Engineer: The target is peptidyl-tRNA hydrolase from an unclassified member of the Klosneuvirinae: MEKPIVQYLIVNSDLNMGKGKIASQIGHCVNEITERIIISAYESKKPPEYYSTYMKWKMHGSAKIVLKASGEKLQELMKLDHCIPVYDAGKTQIEAGSLTCIGFYPSSEIGVLLKDLKLL

The starting design is a 77-residue minibinder: GDEAKKYLKALEEKLKEVEKAAKEGDDEKVLKTFSAFQQAYNALLDELADNDDDDAFEEVVEAMEYLDEFFDFLFNQ

A model of the two together, with the target as the first chain:
């Protein structure tokens, strides 16, 4: 069985966010990732290789897994390619500019680096 | 919540509009419908952020599924 393609999102567990705020940050992250993938494919004469992975992911159910990790761990993970950070605008429960979550482009490879993280 | 369900309905309606516009080859209407979809999507997220609704995760999952389907119509040639 081939490795599944999954979109991973990791929420900053050091922040005291309610369910609605967490859901909002996840939604922002997914929208930003999707926009970047689509825009890059549109602007390129030859779509980037992650676009093919993205399309396979969509064809096979668009699976997402949401994890949690410390802010320090998120800072380390966001150094990896195809990772999008989300920062809070300061409109609600937490300080403006806080790193609330990160998300990755759909991938069959990144999960091994995330295997020790806990589910949200 | 009731307000989140209104936004989800709006997203579904915009999805139907973009499908029609894409089939007609009306690129200007596709872009306008995409802008309206994004506005409704962001309004839903603002609603979720302001309210600690027990259904928040289910609601954002539904919204993200509509987002995913919306992009299918943008690339279906």
């Amino acid at each position: 069985m081939e490795k599944p393609i999954v979109q991973y999102l990791i929420v900053n567990s050091d922040l005291n966010m309610g369910k609605g705020k967490i859901a909002s940050q996840i939604g922002h992250c997914v929208n930003e990732i999707t926009e970047r993938i689509i825009i890059s494919a549109y602007e390129s004469k030859k779509p980037p290789e992650y676009y093919s992975t993205y399309m396979k992911w969509k064809m096979h159910g668009s699976a997402k897994i949401v994890l949690k990790a410390s802010g320090e761990k998120l800072q380390e993970l966001m150094k990896l390619d195809h990772c999008i950070p989300v920062y809070d605008a300061g409109k609600t429960q937490i300080e403006a500019g806080s790193l609330t979550c990160i998300g990755f482009y759909p991938s069959s490879e990144i999960g091994v680096l995330l295997k020790d993280l806990k589910l949200l | 919540g009731d307000e989140a369900k209104k936004y989800l309905k709006a997203l579904e309606e915009k999805l139907k509009e973009v499908e029609k516009a894409a089939k007609e080859g009306d690129d200007e209407k596709v872009l306008k419908t995409f802008s309206a979809f994004q506005q409704a999507y962001n309004a839903l997220l603002d609603e979720l952020a302001d309210n600690d609704d027990d259904d928040a995760f289910e609601e954002v999952v539904e919204a993200m599924e509509y987002l995913d389907e919306f992009f299918d119509f943008l690339f279906n040639q």

How does it sit?

Analyst: Every structure and binding effect here is computed, not measured. Binder helix 2 lies against target Ser24, Gly27, His28 and Asn31. The following loop meets target Lys19 and Gly20, and helix 3 runs along a largely nonpolar strip from target Ile22 to Ile38, also reaching target Lys58.

Engineer: The first trial is D52Y, F57L and D68V. In the binder's loop, Asp52 hydrogen-bonds to the backbone of target Lys19 and Gly20. On helix 3, Phe57 rests on target Lys19, Ile22, Ala23 and Leu120, and the Asp68 backbone bonds to target Lys58. Is association less stable?

Analyst: Yes, it is predicted to be far less stable, with no reliable placement of the binder. Losing aspartate's backbone bonds may matter, but the three effects can't be separated.

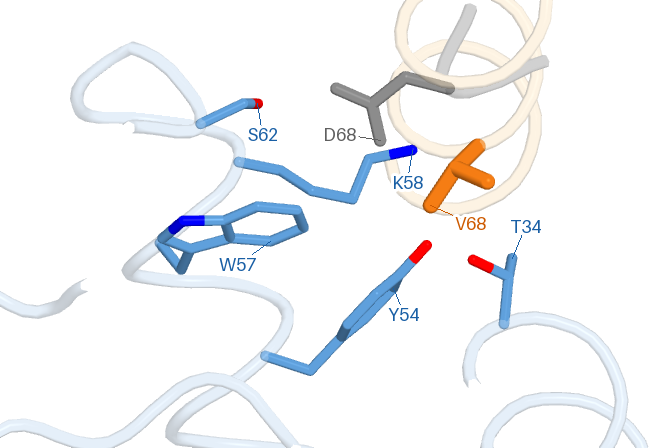
D68V laid onto the earlier pose near target Trp57 and Lys58, with the old side chain gray, the new one orange and target residues blue. These views use one predicted model apiece and draw its polar contacts as dashes; the discussion ignores those that don't recur across predictions.

Engineer: Do Q38S and M64L reduce affinity? Binder Gln38, on helix 2, hydrogen-bonds to target Glu35, and binder Met64, on helix 3, nestles against target Ile26, Val30 and Lys64.

Analyst: Yes, predicted affinity falls sharply. The serine bonds to target Asn31 instead, and the leucine keeps only target Val30. Binder Phe57 loses most of its contacts while new ones form at target Tyr42, suggesting that the binder shifts.

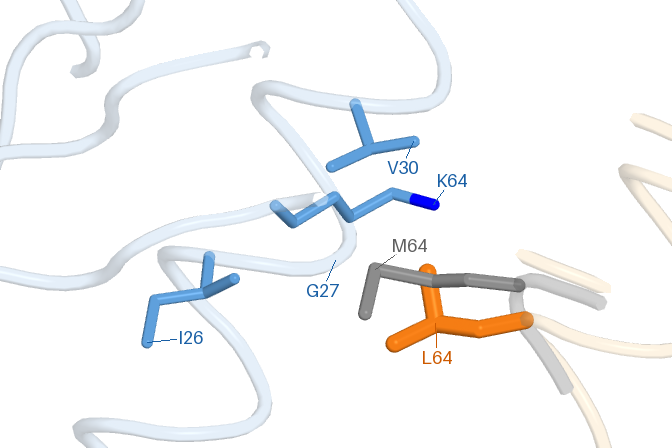
M64L beside target Ile26, Val30 and Lys64.

Engineer: Now M64L comes with D72T and F75A, further along helix 3. Binder Asp72 forms a salt bridge with target Lys58, and binder Phe75 covers target Ile38 and Tyr42. Does this raise, lower or preserve binding?

Analyst: It greatly lowers predicted binding, and no dependable pose emerges. Both trials with M64L fare badly, so branched leucine may lack methionine's reach, though it is never tested alone.

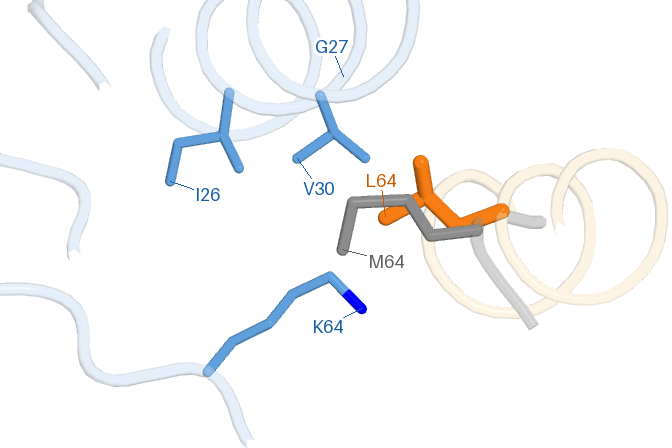
M64L with target Ile26, Gly27, Val30 and Lys64.

Engineer: D68I and F75G replace the aspartate whose backbone bonds to target Lys58 and the ring over target Ile38. Is this version a better binder than the start?

Analyst: Yes, it is predicted to be better, and both replacements carry forward. The isoleucine lies against target Trp57 and Lys58, while the glycine only grazes target Ile38. Binder Gln38 loses its bond to target Glu35. A nonpolar side chain plausibly suits the tryptophan ring and lysine's carbon stem, though the glycine could contribute too.

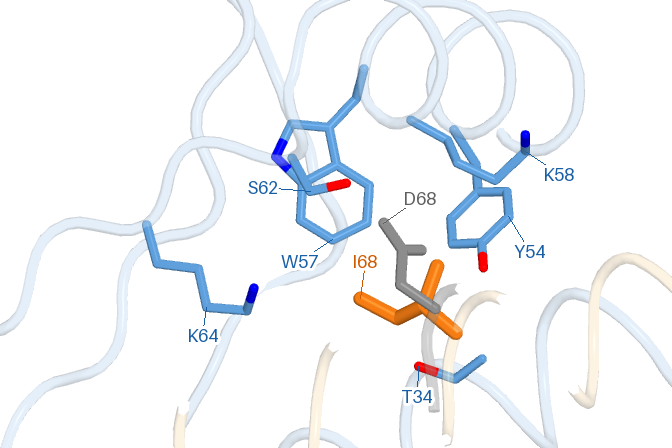
D68I among target Tyr54, Trp57 and Lys58.

Engineer: On that design, do Y41F and V60L destabilize the association? Binder Tyr41, on helix 2, touches target Gly27 and Asn31 and hydrogen-bonds to that glycine's backbone. Binder Val60, on helix 3, sits on target Ala23.

Analyst: Yes, the modelled association is less stable. Phenylalanine keeps the packing but has no hydroxyl for the bond. The leucine reaches target Ile26, while binder Met64 loses target Ile26 and Gly27. Either the missing bond or crowding could be responsible.

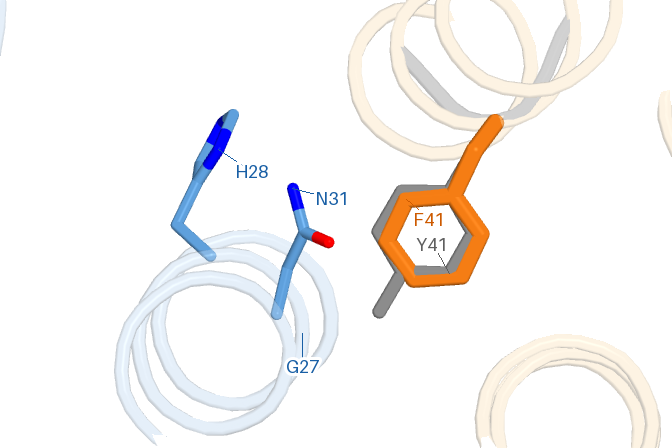
Y41F beside target Gly27, His28 and Asn31.

Engineer: Take V60L with D53E and I68S. Binder Asp53, in the loop, just brushes target Lys19, and binder Ile68 lies on target Trp57 and Lys58. Is affinity reduced?

Analyst: Yes, computed affinity drops. The glutamate remains peripheral, and the serine trades packing for hydrogen bonds to target Lys58. The leucine again reaches target Ile26 as binder Met64 loses it, which hints that they compete for space.

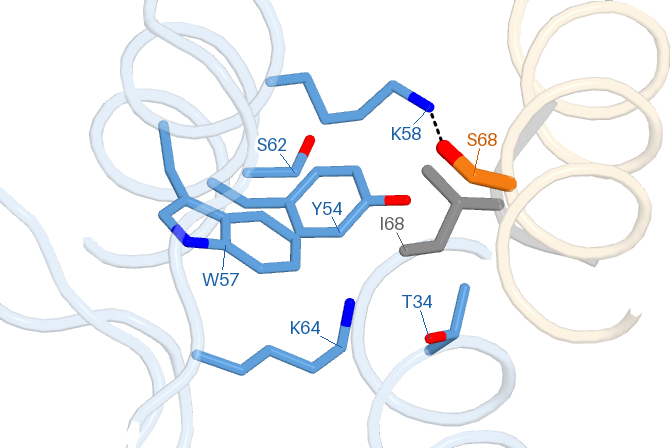
I68S near target Trp57, Lys58 and Ser62.

Engineer: Tell me whether M64Y, I68H and D72Y raise, lower or preserve binding. The methionine touches target Ile26, Gly27, Val30 and Lys64, and the isoleucine and aspartate both meet target Lys58.

Analyst: They lower predicted binding steeply, leaving the pose uncertain. Three rigid rings on one face of helix 3 may be too bulky to seat.

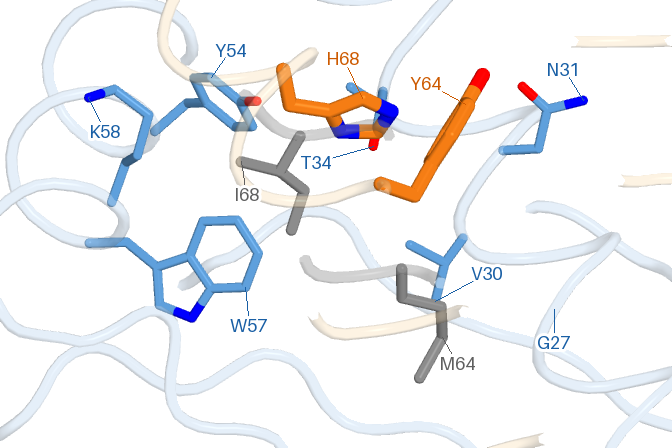
M64Y and I68H laid onto the earlier pose near target Val30, Trp57 and Lys58.

Engineer: Does a version with L45V and L67I beat the best design so far? Binder Leu45, on helix 2, covers target Ser24, Gly27 and His28. Binder Leu67, on helix 3, covers target Val30 and Asn31.

Analyst: No, it is expected to be a far poorer binder, with no trustworthy pose. Both replacements stay nonpolar but branch next to the backbone, which may shorten their reach and suit a helix less well.

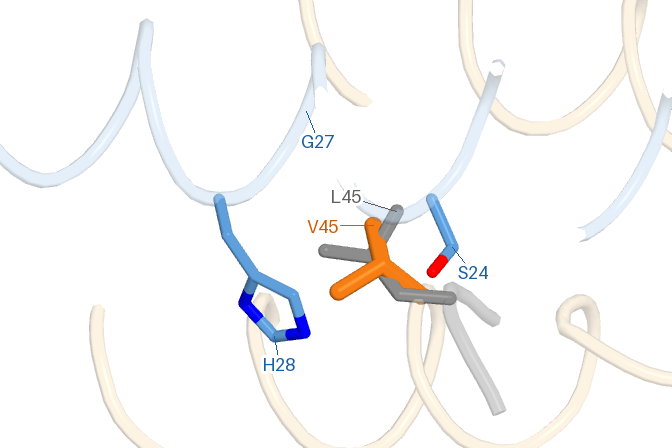
L45V beside target Ser24, Gly27 and His28.

Engineer: Next are F34Y, A43G and A56V. Binder Phe34 and Ala43, on helix 2, make no lasting contact, and binder Ala56, on helix 3, skims target Lys19, Gly20 and Ala23. Is association less stable?

Analyst: No, it is predicted to be more stable, and all three carry forward. The valine settles against the residues alanine only skimmed, the tyrosine hydrogen-bonds to target Glu35, and the glycine stays out of the interface. The backbones of binder Asn51 and Asp52 gain bonds to target Gly20 and Lys19, respectively. Filling a small gap and adding a hydroxyl are both plausible causes.

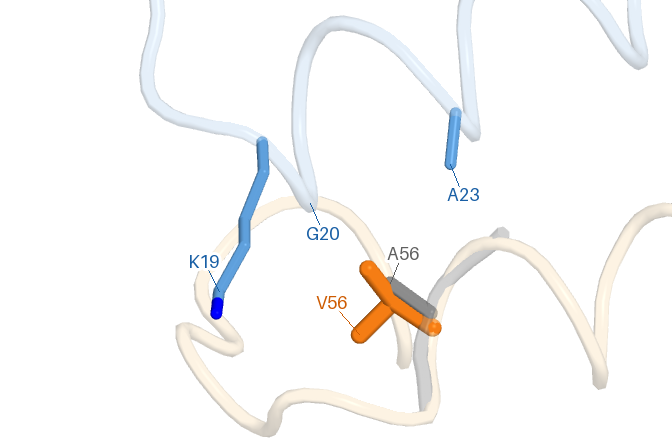
A56V beside target Lys19, Gly20 and Ala23.

Engineer: From there, do L48R, D54E and L67V reduce affinity? Binder Leu48, on helix 2, lightly touches target Gly20 and Lys21. The loop's Asp54 forms a salt bridge with target Lys19, and binder Leu67 rests on target Val30 and Asn31.

Analyst: Yes, predicted affinity falls a long way. The arginine adds no contact, the glutamate loses the bridge, and the valine exchanges target Val30 for Thr34. New contacts at target Ile39 and Lys64 suggest that helix 3 shifts. Keeping a charge evidently doesn't guarantee keeping its salt bridge.

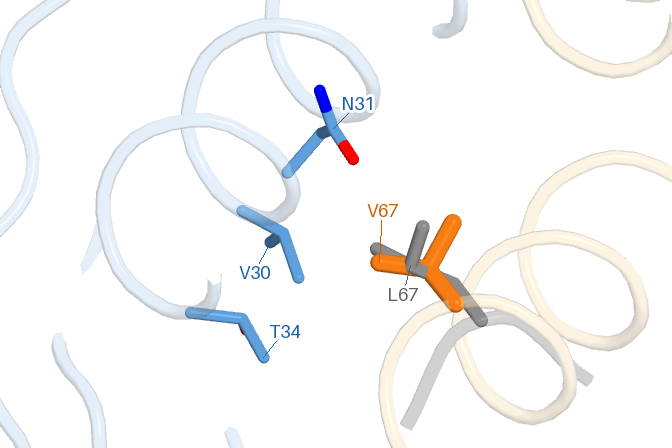
L67V with target Val30, Asn31 and Thr34.

Engineer: Do A49I, D53E and F57Y raise, lower or preserve binding? Binder Ala49, on helix 2, meets target Lys21. The aspartate brushes target Lys19, and the phenylalanine occupies the patch around target Ile22.

Analyst: They lower modelled binding greatly, and the binder has no clear placement. Isoleucine may be too large there, or tyrosine's hydroxyl unwelcome, but no contacts are available to decide.

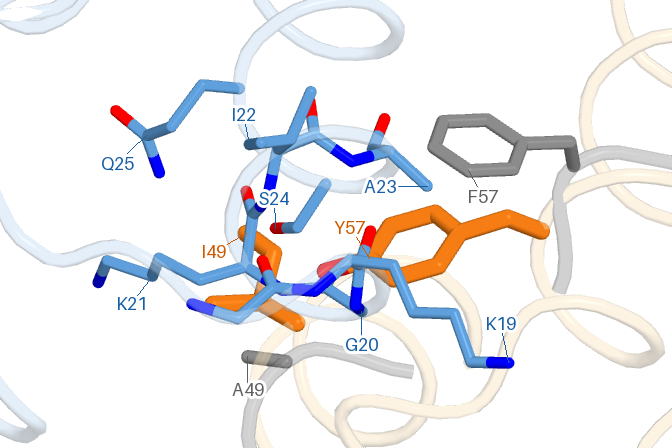
F57Y and A49I laid onto the earlier pose near target Lys19, Lys21 and Ile22.

Engineer: Is the Y41R, L48W and N51T version better? The tyrosine bonds to target Gly27, the leucine grazes target Gly20 and Lys21, and the loop's asparagine pairs backbone to backbone with target Gly20.

Analyst: No, it is predicted to be much poorer, without a reliable pose. As with Y41F, the tyrosine hydroxyl is gone, though a bulky tryptophan or a reshaped loop could also explain it.

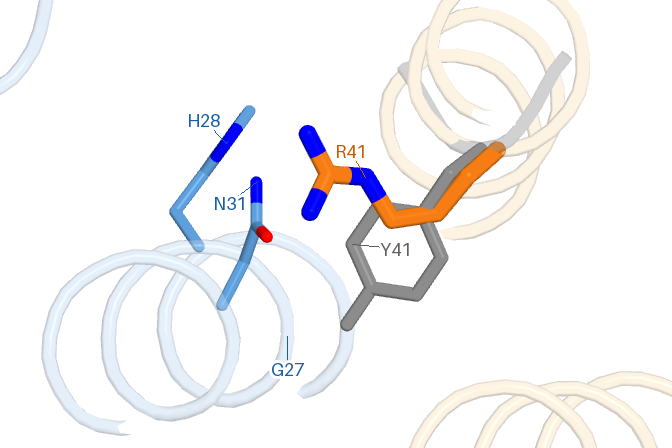
Y41R laid onto the earlier pose beside target Gly27, His28 and Asn31.

Engineer: Do L45F, A49Q and D72E make the complex less stable? The leucine covers target Ser24, Gly27 and His28, the alanine meets target Lys21, and the aspartate pairs with target Lys58.

Analyst: Yes, far less stable in the prediction, with no settled pose. All three side chains grow, and helix 2 may lie too close to the target to accept more bulk.

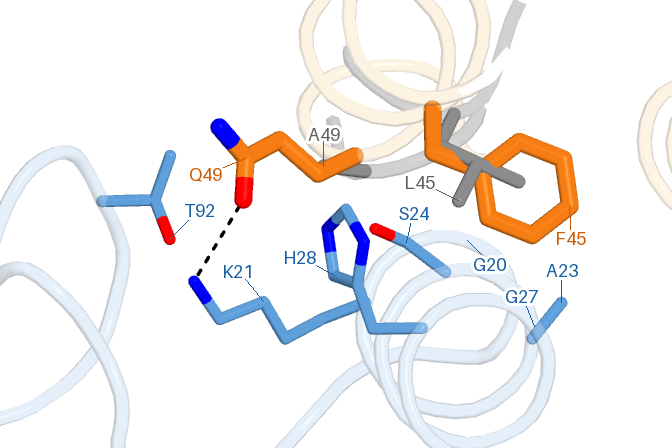
L45F and A49Q near target Lys21, Ser24 and His28.

Engineer: Do D52K and L67F reduce affinity? Binder Asp52 bonds through its backbone to target Lys19, and binder Leu67 still sits on target Val30 and Asn31.

Analyst: Yes, expected affinity is much lower, and the pose is unresolved. The new lysine may repel target Lys19, and the ring may not fit where leucine does.

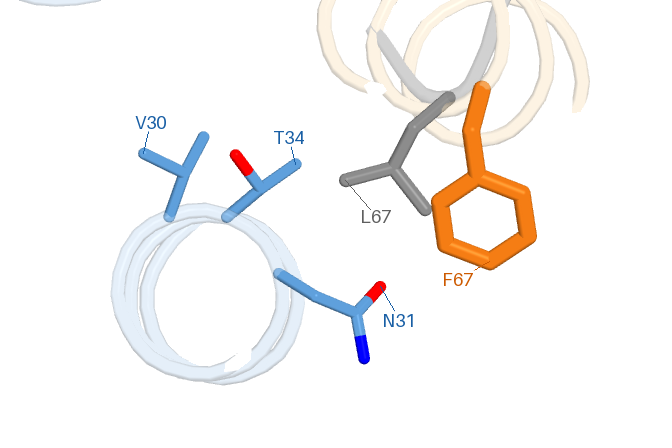
L67F beside target Val30, Asn31 and Thr34.

Engineer: Say whether F71M and D72T raise, lower or preserve binding. Binder Phe71, on helix 3, lies on target Thr34, Glu35 and Ile38, and binder Asp72 holds its salt bridge to target Lys58.

Analyst: They raise predicted binding, and both carry forward. Methionine keeps the ring's partners. Threonine hydrogen-bonds to target Tyr54 and touches target Met55 and Lys58. Binder Glu69 takes over the bridge, and the backbone of binder Gly75 bonds to target Tyr51. This end of the helix may seat better. D72T also appears in an earlier poor trial, so its companions seem to matter.

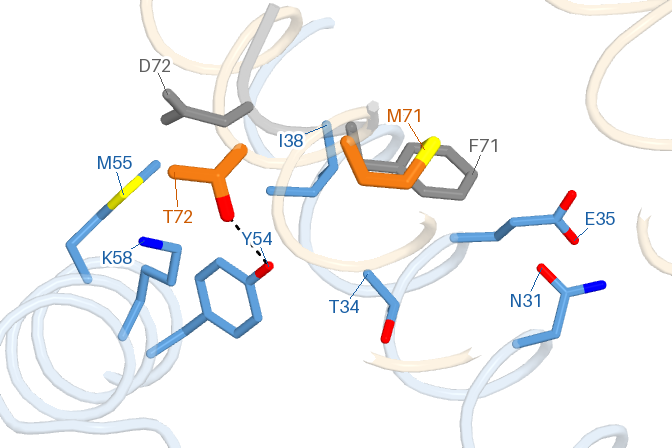
F71M and D72T among target Thr34, Ile38, Tyr54, Met55 and Lys58.

Engineer: Is a version with F57M and V60E better than the best design so far? The phenylalanine touches target Lys19, Ile22 and Ala23, and the valine touches target Ala23.

Analyst: No, they are predicted to be on par, so neither replacement is kept. The methionine retains only target Ala23, and the glutamate touches target Ala23 and Gly27. Binder Val56, Met64 and Met71 also lose some packing, so the contacts don't explain the tie.

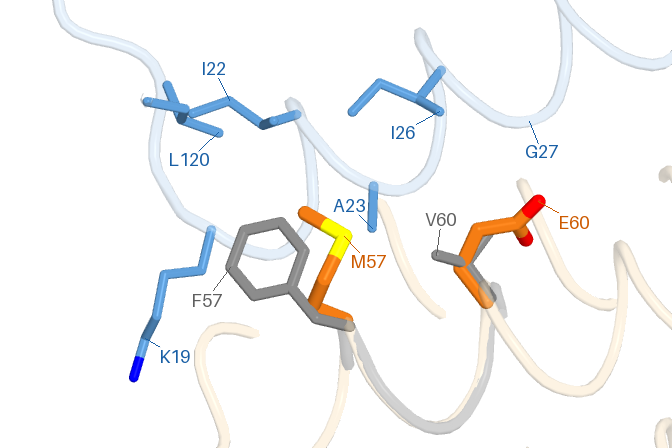
F57M and V60E near target Ile22, Ala23 and Gly27.

Engineer: Which design is best overall?

Analyst: The one carrying F34Y, A43G, A56V, D68I, F71M, D72T and F75G: GDEAKKYLKALEEKLKEVEKAAKEGDDEKVLKTYSAFQQAYNGLLDELADNDDDDVFEEVVEAMEYLIEFMTFLGNQ

It is predicted to bind far better than the start, and its interface is modelled with confidence.

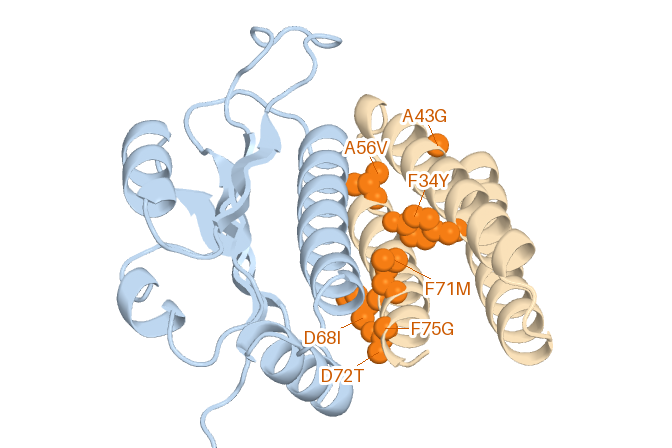
The final complex, with the target pale blue, the binder pale orange and side chains that differ from the start as orange spheres.

Engineer: What does this target want from a binder?

Analyst: Replacements always come in groups here, so each preference is an inference. At the centre, the predictions favor closely fitted side chains: binder Leu45 over target Ser24 and His28, binder Met64 and Leu67 around target Val30, and binder Tyr41 bonding to the backbone of target Gly27.

Near target Lys19, they favor the binder's short acidic Asp52 and Asp54, with nonpolar Val56 alongside. Binder Phe57 and Val60 pack nearby, though methionine and glutamate together do about as well. At the other end, they favor binder Ile68 against target Trp57, flexible binder Met71 on target Ile38, and hydroxyls on binder Tyr34 and Thr72 for target Glu35 and Tyr54. Target Lys58 keeps an acidic partner.

The predictions argue against added bulk at binder positions 45, 48 and 49, leucine at 60 or 64, reshaping the leucines at 45 and 67, and a positive charge beside target Lys19.